Client: The target is ribosomal protein S18-alanine N-acetyltransferase from Varibaculum: MSSCVSLSLEDVPALLALEKACFGGEAFTDTQLRQLLSARYGLAMGIWEDSLLVGAALLEVLVPESELHSLAVLPGKRRRGLGAALLKSALSAARKRGATEMFLEVRRSNQAAIALYERAGFAALSVRRGYYSHPREDALVMRKRLASPSPGPIGVEITSP

The starting design is an 80-residue minibinder: SALLAALEAALSAPDADAAADRILARSGGVQRSADGRFQLRRRPKRGGKWVIVVRVRDGDTWYRLRRDEGARDVHVIPID

Structure prediction before any mutation:
């Protein structure tokens, strides 16, 4: 199984193709992907099978927070744990950069994604009415609190957020 | 509170997108206050849209405010 690897500006064509395959007209644009990957706080990671990008996570880390913008797996590659692997990688990257929380939005009807996020420790925080279109649907805003980077061995002070 | 209400009003204004663009262009895409109680940024949203996001501490509570590009609605979440 391929491990999650960092993606760069050279990977934007593959990211765009993955986004379009997963989200169609609601995909992120070429401009948005390039802006995310050019920003110091933007991160992308992916899973490749040969030369095909089969899944990716897109996020921003602006300490103390982070935000997951996309967690995408090609439809024919789902049910193999790739989404969980990408999410784990994104959470690890955010924590290593010093984030103490991660936010995301998800369609309220997307029970599979919500279950994945809940298993990873995300909890519902708020609802954004009519946030999505085609079809129009509410978004669930979820948050996971991340542990502070460990300051040292046993008995060390817990830092405030 | 007065600070939260003022921010909500500013983000609801018709010129909020242009104002945010001017601020963020000068600050490299993220504006932070010196005391760490305020952060302004723009983030991508699906469908080619952008969102203004503000994180602010008002009293003892942190808030996250969000306004979609071109929208007048502001979504406010207490996050503390």

Where does it sit?

Consultant: Its four strands and their loops lie against target strands carrying acidic Glu60, Glu65, Glu67, Glu101 and Glu105, hydrophobic Leu62, Phe103 and Leu125, and basic Arg128. It also reaches the target's helices and loop from Glu19 to Gln35. Every structure here, and every gain, loss or unchanged result, is computed rather than measured.

Client: The first candidate changes binder leucine 40 to methionine and aspartate 80 to asparagine. Leu40 has no lasting contact, and terminal Asp80 grazes target Arg145. What happens?

Consultant: The pair is predicted to strengthen binding, and both changes are kept. Asn80 hydrogen-bonds through its backbone to target Arg145, and binder Arg43 gains a hydrogen bond to target His69. These bonds may help, though neither change is tested alone. Met40 makes no steady contact.

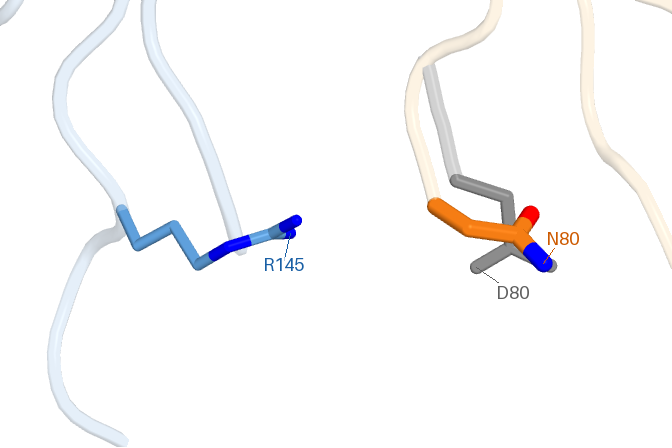
Aspartate 80 to asparagine beside target Arg145, with the old side chain gray, the new one orange and the target blue. In every panel, a dashed line is a polar contact in that particular model; the text follows the consensus of the predictions, so the two can differ.

Client: What about glycine 29 to glutamine with arginine 64 to tyrosine? Gly29, in a loop, brushes target Tyr41. Arg64, on strand 3, forms salt bridges with target Glu65 and Glu67 and rests on Phe103.

Consultant: That is a large predicted loss. Tyr64 still meets target Phe103 and hydrogen-bonds to Glu65, while Gln29 only skims the surface. A neutral ring probably cannot replace the salt bridges.

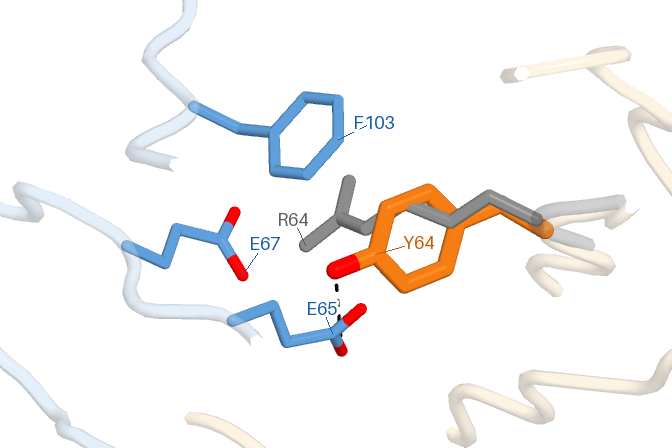
Arginine 64 to tyrosine, with target Glu65, Glu67 and Phe103.

Client: And arginine 55 to phenylalanine with isoleucine 77 to valine? Arg55, on strand 2, pairs with target Glu65 and Glu101 and touches Pro64. Ile77, on strand 4, lies against target Leu125 and Ser126.

Consultant: Binding is predicted to weaken sharply. Phe55 retains only target Pro64, and the shorter Val77 loses its contacts. Lost charge and lost packing could both contribute.

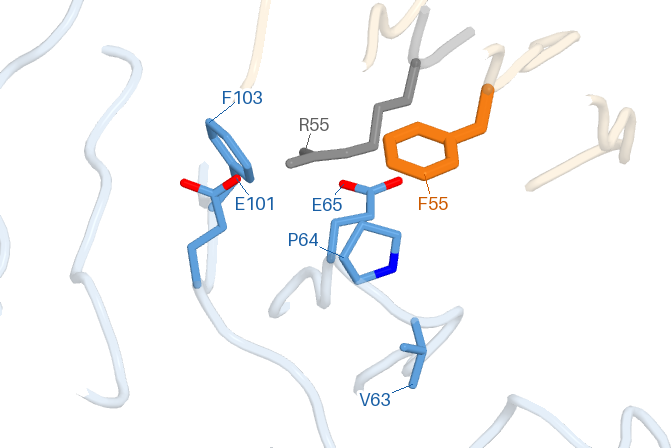
Arginine 55 to phenylalanine, with target Pro64, Glu65 and Glu101.

Client: Next come arginine 41 to proline and lysine 45 to asparagine, both on strand 1. Arg41 bridges target Glu60, Glu65 and Glu67 and touches Leu62. Lys45 meets target Tyr131 and, through its backbone, Gln32.

Consultant: This is predicted to be severely damaging, and the binder can no longer be placed reliably. Proline removes a charge and tends to disrupt strands, making it a plausible cause, but there are no contacts to check that against.

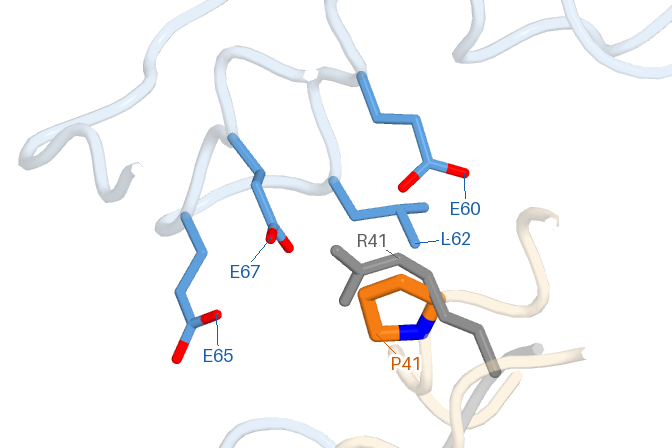
Arginine 41 to proline, with target Glu60, Leu62, Glu65 and Glu67.

Client: How about arginine 55 to histidine, at the same pair of target glutamates, with aspartate 68 to asparagine? Asp68, on strand 3, pairs with target Arg128.

Consultant: It is computed to be strongly unfavorable. His55 rests against target Glu65 and Asn68 against target Tyr131. Both are largely uncharged and neither forms a salt bridge, which likely explains the drop.

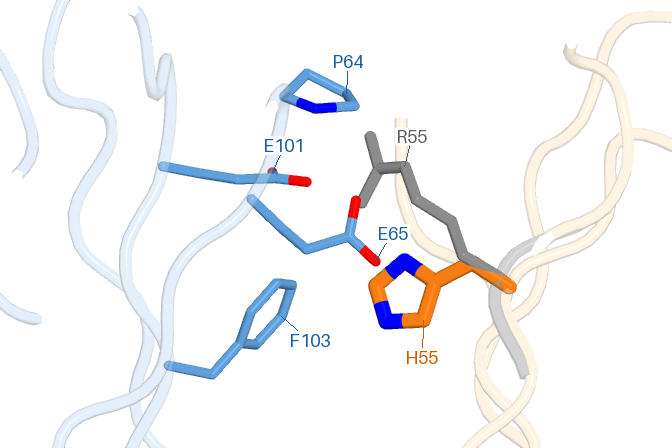
Arginine 55 to histidine, with target Pro64, Glu65 and Glu101.

Client: What of arginine 46 to asparagine with arginine 66 to threonine? Arg46, on strand 1, bridges target Glu19, bonds to Ser70 and lies on Phe23, Glu26 and Phe28. Arg66, on strand 3, bridges target Glu67 and Glu105 and bonds to Tyr131, close to Arg128.

Consultant: The changes are predicted to be tolerated, but are not kept. Asn46 hydrogen-bonds to target Glu26 and touches Tyr132, while Thr66 hydrogen-bonds to target Arg128. New bonds and reduced repulsion may offset the lost salt bridges.

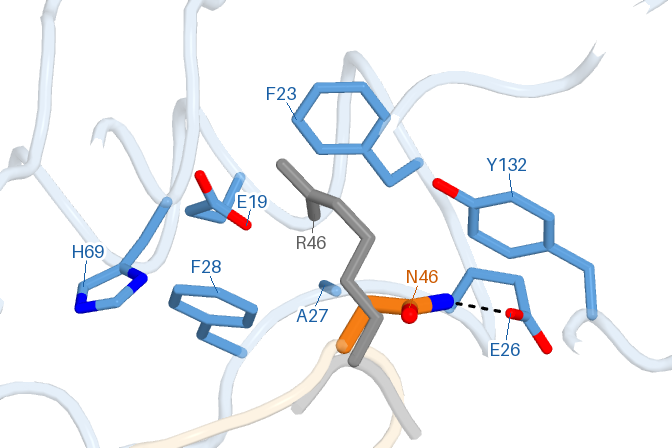
Arginine 46 to asparagine, with target Glu19, Phe23, Glu26, Phe28 and Tyr132.

Client: Suppose both partners of target Glu65 on strands 2 and 3 change: arginine 55 to glutamate and arginine 64 to histidine?

Consultant: That is predicted to weaken binding. Glu55 puts a negative charge beside target Glu65, presumably causing repulsion. His64 hydrogen-bonds to that glutamate and touches target Phe103, but forms no salt bridge.

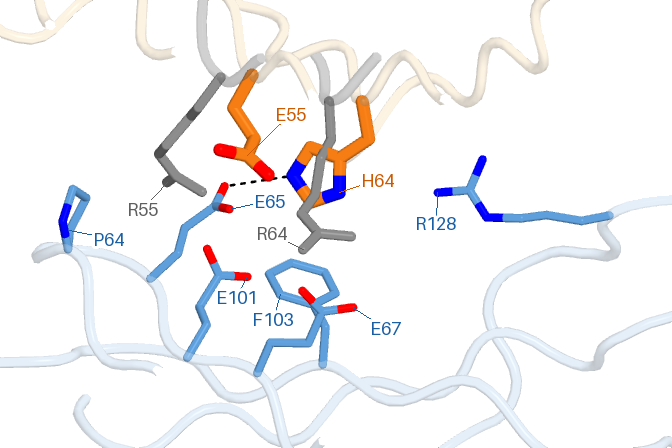
Arginine 64 to histidine and arginine 55 to glutamate, with target Glu65, Glu67, Glu101 and Phe103.

Client: And glutamine 39 to methionine with arginine 42 to lysine, on strand 1? Gln39 touches target Leu62, and Arg42 has no stable partner on the target.

Consultant: This is a predicted gain and becomes the best design so far. Met39 lies against target Leu62 and Glu65, and binder Ile77 adds target Val141, while Lys42 stays unengaged. A flexible nonpolar chain may suit the surface by that leucine, though the credit belongs to the pair.

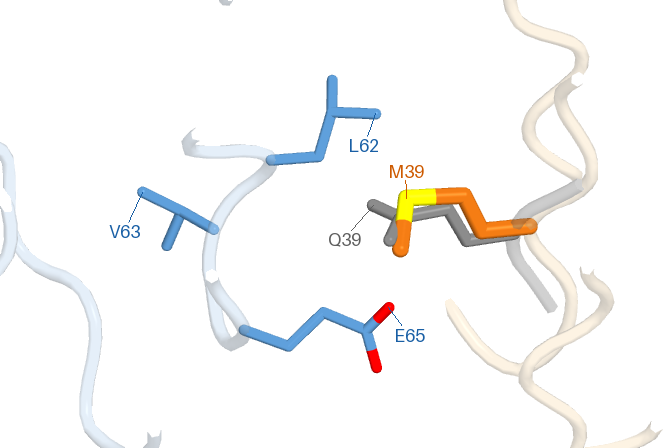
Glutamine 39 to methionine, with target Leu62, Val63 and Glu65.

Client: What about arginine 66 to glutamate with arginine 67 to lysine? Arg66 bridges target Glu67 and Glu105 while pressing against Arg128. Binder Arg67 has no steady contact.

Consultant: The pair is predicted to be advantageous and is carried forward. Glu66 forms a salt bridge with target Arg128, and binder Arg43 trades its hydrogen bond from target His69 to Tyr131. Lys67 has no steady contact either. Turning repulsion into attraction plausibly outweighs placing an acid near target Glu105.

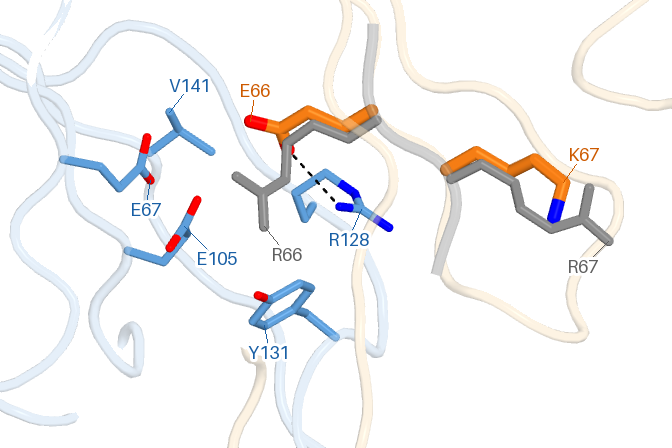
Arginine 66 to glutamate and arginine 67 to lysine, with target Glu67, Glu105 and Arg128.

Client: Next is lysine 49 to arginine with arginine 55 to leucine. Lys49, on strand 2, bonds to target Ser133 and, by its backbone, Gln32. Arg55 still bridges target Glu65 and Glu101.

Consultant: The predicted loss is large. Arg49 keeps both bonds and adds a salt bridge to target Glu26, but Leu55 merely touches target Glu65. The new bridge apparently cannot make up for those removed.

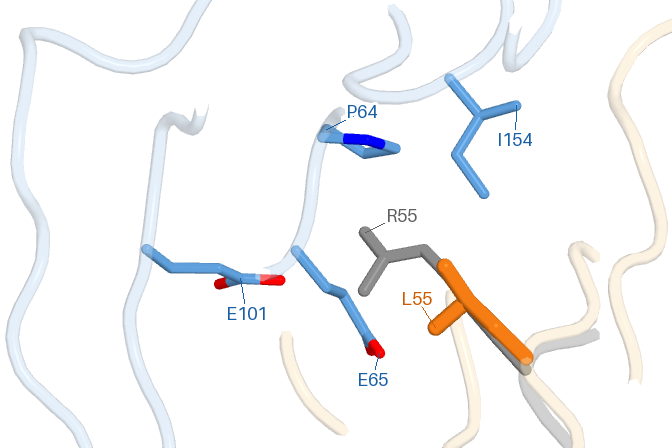
Arginine 55 to leucine, with target Pro64, Glu65 and Glu101.

Client: And valine 30 to tryptophan with aspartate 68 to glutamine? Val30, in a loop, sits on target Tyr41 and Leu62, and Asp68 pairs with target Arg128.

Consultant: This is computed to be unfavorable. Trp30 bonds to the backbone of target Leu62 and touches Glu65, but binder Arg32 and Met39 lose contacts, and Gln68 holds none. Crowding, the missing salt bridge or both may be responsible.

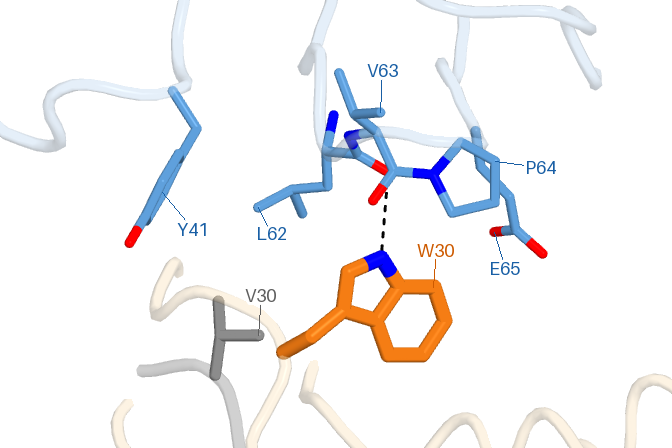
Valine 30 to tryptophan, with target Tyr41, Leu62, Val63 and Glu65.

Client: What about valine 30 to leucine, on that same patch, with arginine 64 to phenylalanine? Arg64 now bridges target Glu65, Glu67 and Glu105 beside Phe103.

Consultant: Predicted binding weakens greatly. Phe64 lies against target Glu65 and Phe103, and Leu30 keeps only target Tyr41. As with tyrosine, aromatic packing seems a poor substitute for charge.

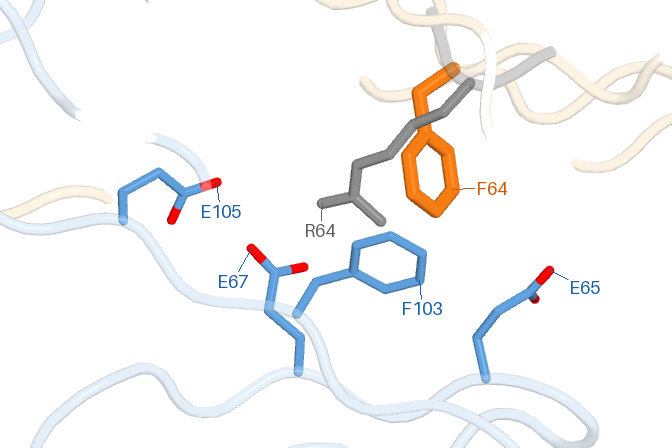
Arginine 64 to phenylalanine, with target Glu65, Glu67, Phe103 and Glu105.

Client: How do lysine 49 to leucine and valine 51 to glutamate fare? Lys49 bonds to target Gln32 and Ser133. Val51, also on strand 2, just reaches target Arg128 and Tyr131.

Consultant: Predicted binding is about unchanged, so neither is kept. Glu51 bridges target Arg128 and bonds to Tyr131. Leu49 keeps the backbone bond but loses target Ser133, and binder Arg43 loses target Tyr131, so the effects may cancel.

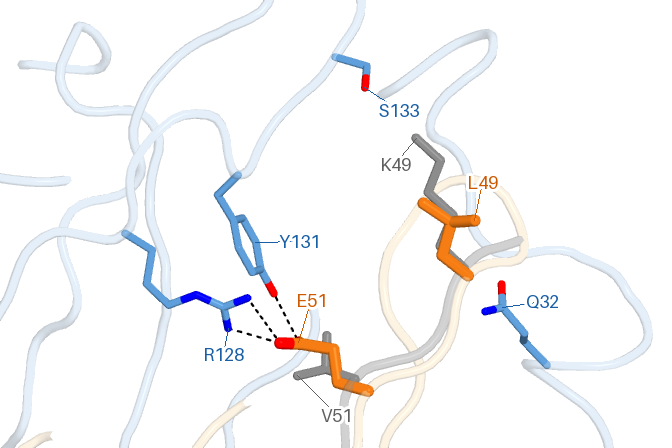
Valine 51 to glutamate and lysine 49 to leucine, with target Gln32, Arg128, Tyr131 and Ser133.

Client: Then what about that valine 51 to arginine, with asparagine 80 to aspartate? The Asn80 backbone bonds to target Arg145.

Consultant: That is a predicted loss. Arg51 bridges target Glu105 and bonds to Tyr131, but sits near Arg128, where repulsion may count against it. Asp80 keeps the backbone bond, so the contacts reveal no cost of that reversal.

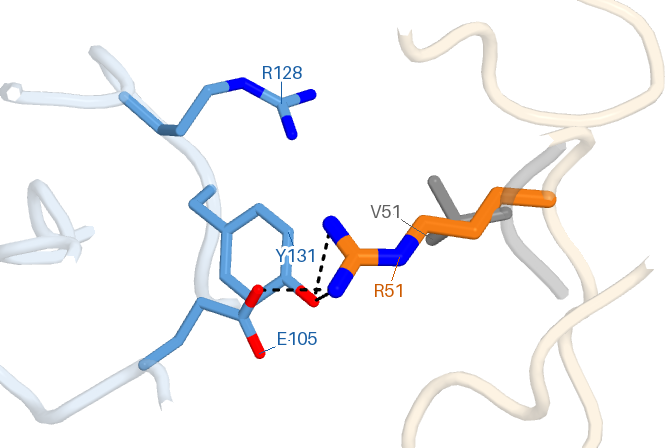
Valine 51 to arginine, with target Glu105, Arg128 and Tyr131.

Client: And aspartate 68 to glutamate with asparagine 80 to serine, where the partners are target Arg128 and Arg145 respectively?

Consultant: The pair is predicted to be damaging. Glu68 loses the salt bridge despite keeping its charge, suggesting that length matters there. Ser80 only grazes target Arg145, which may also contribute.

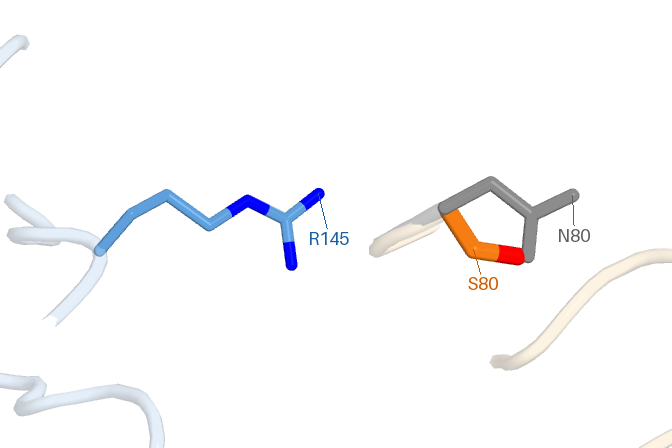
Asparagine 80 to serine, with target Arg145.

Client: What of lysine 45 to tryptophan with arginine 55 to phenylalanine? Lys45 contacts target Gln32 and Tyr131, and Arg55 contacts target Pro64, Glu65 and Glu101.

Consultant: This is computed to be highly unfavorable. Trp45 keeps those partners and adds target Glu105 and Tyr132, while Phe55 leans on target Glu65 and Phe103. The extra packing seems unable to repay the lost salt bridges.

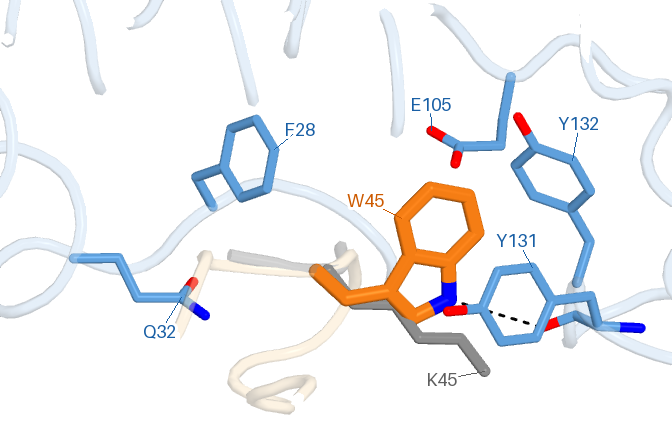
Lysine 45 to tryptophan, with target Gln32, Glu105, Tyr131 and Tyr132.

Client: And arginine 64 to leucine with proline 78 to threonine? Arg64 holds the target glutamates beside Phe103, and Pro78, on strand 4, brushes target Leu125.

Consultant: A large loss is predicted. Neither new residue makes a lasting contact, and binder Met39 loses its packing. Removing the positive charge is the likeliest cause.

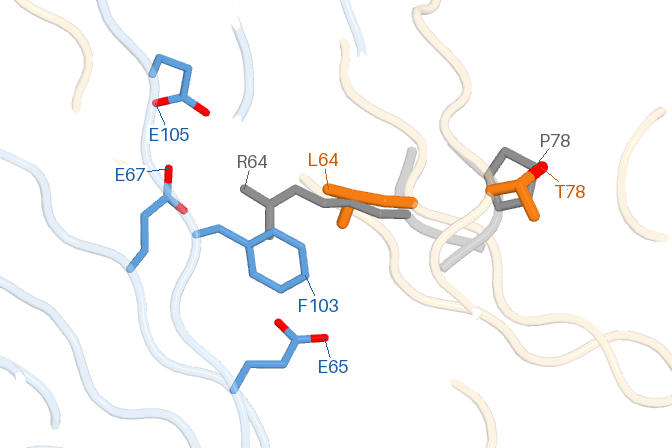
Arginine 64 to leucine and proline 78 to threonine, with target Glu65, Glu67, Phe103 and Glu105.

Client: How about lysine 45 to threonine with isoleucine 77 to leucine? Lys45 meets target Gln32 and Tyr131, and Ile77 rests on target Leu125 and Ser126.

Consultant: Together they are predicted to be tolerated, without improving on the best design so far. Thr45 hydrogen-bonds to the same partners and Leu77 preserves the packing, probably explaining why little shifts.

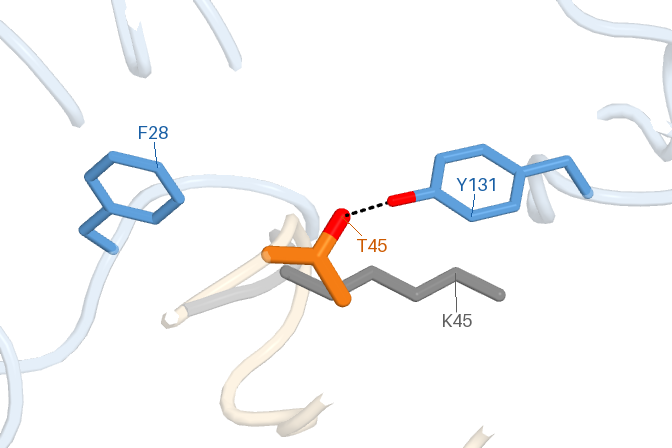
Lysine 45 to threonine, with target Phe28 and Tyr131.

Client: Which design comes out best overall?

Consultant: It is the ninth candidate: SALLAALEAALSAPDADAAADRILARSGGVQRSADGRFMMRKRPKRGGKWVIVVRVRDGDTWYRLEKDEGARDVHVIPIN

It combines leucine 40 to methionine, aspartate 80 to asparagine, glutamine 39 to methionine, arginine 42 to lysine, arginine 66 to glutamate and arginine 67 to lysine. Its predicted gain over the start is large, and its interface is modelled with confidence.

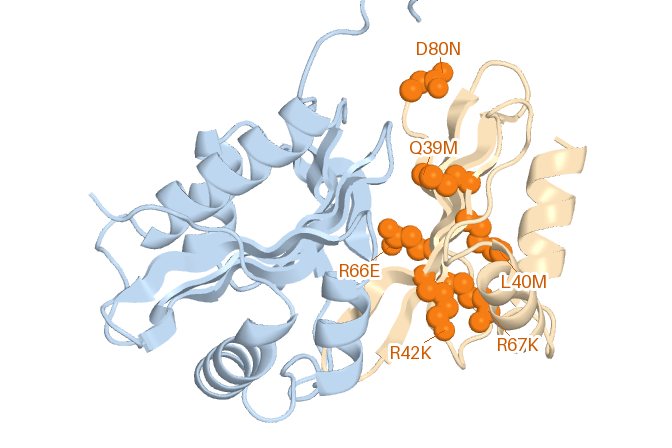
The final complex, with the target pale blue, the binder pale orange and side chains that differ from the start as orange spheres.

Client: So what does this target want from a binder?

Consultant: The predictions favor long, positive side chains facing its glutamates: binder Arg41, Arg43, Arg55 and Arg64. Every candidate replacing Arg55 or Arg64 is a predicted loss, although changes always come in pairs. Beside target Arg128 they favor acids, namely binder Glu66 and the short Asp68.

Around these charges, they favor modest nonpolar side chains at binder positions 30, 39 and 77, with backbone hydrogen bonds from positions 45, 49 and 80. Binder positions 45, 46 and 49 appear to allow some variety. They argue against neutral or acidic replacements at 55, neutral ones at 64, proline at 41, bulk at 30 and positive charge at 51.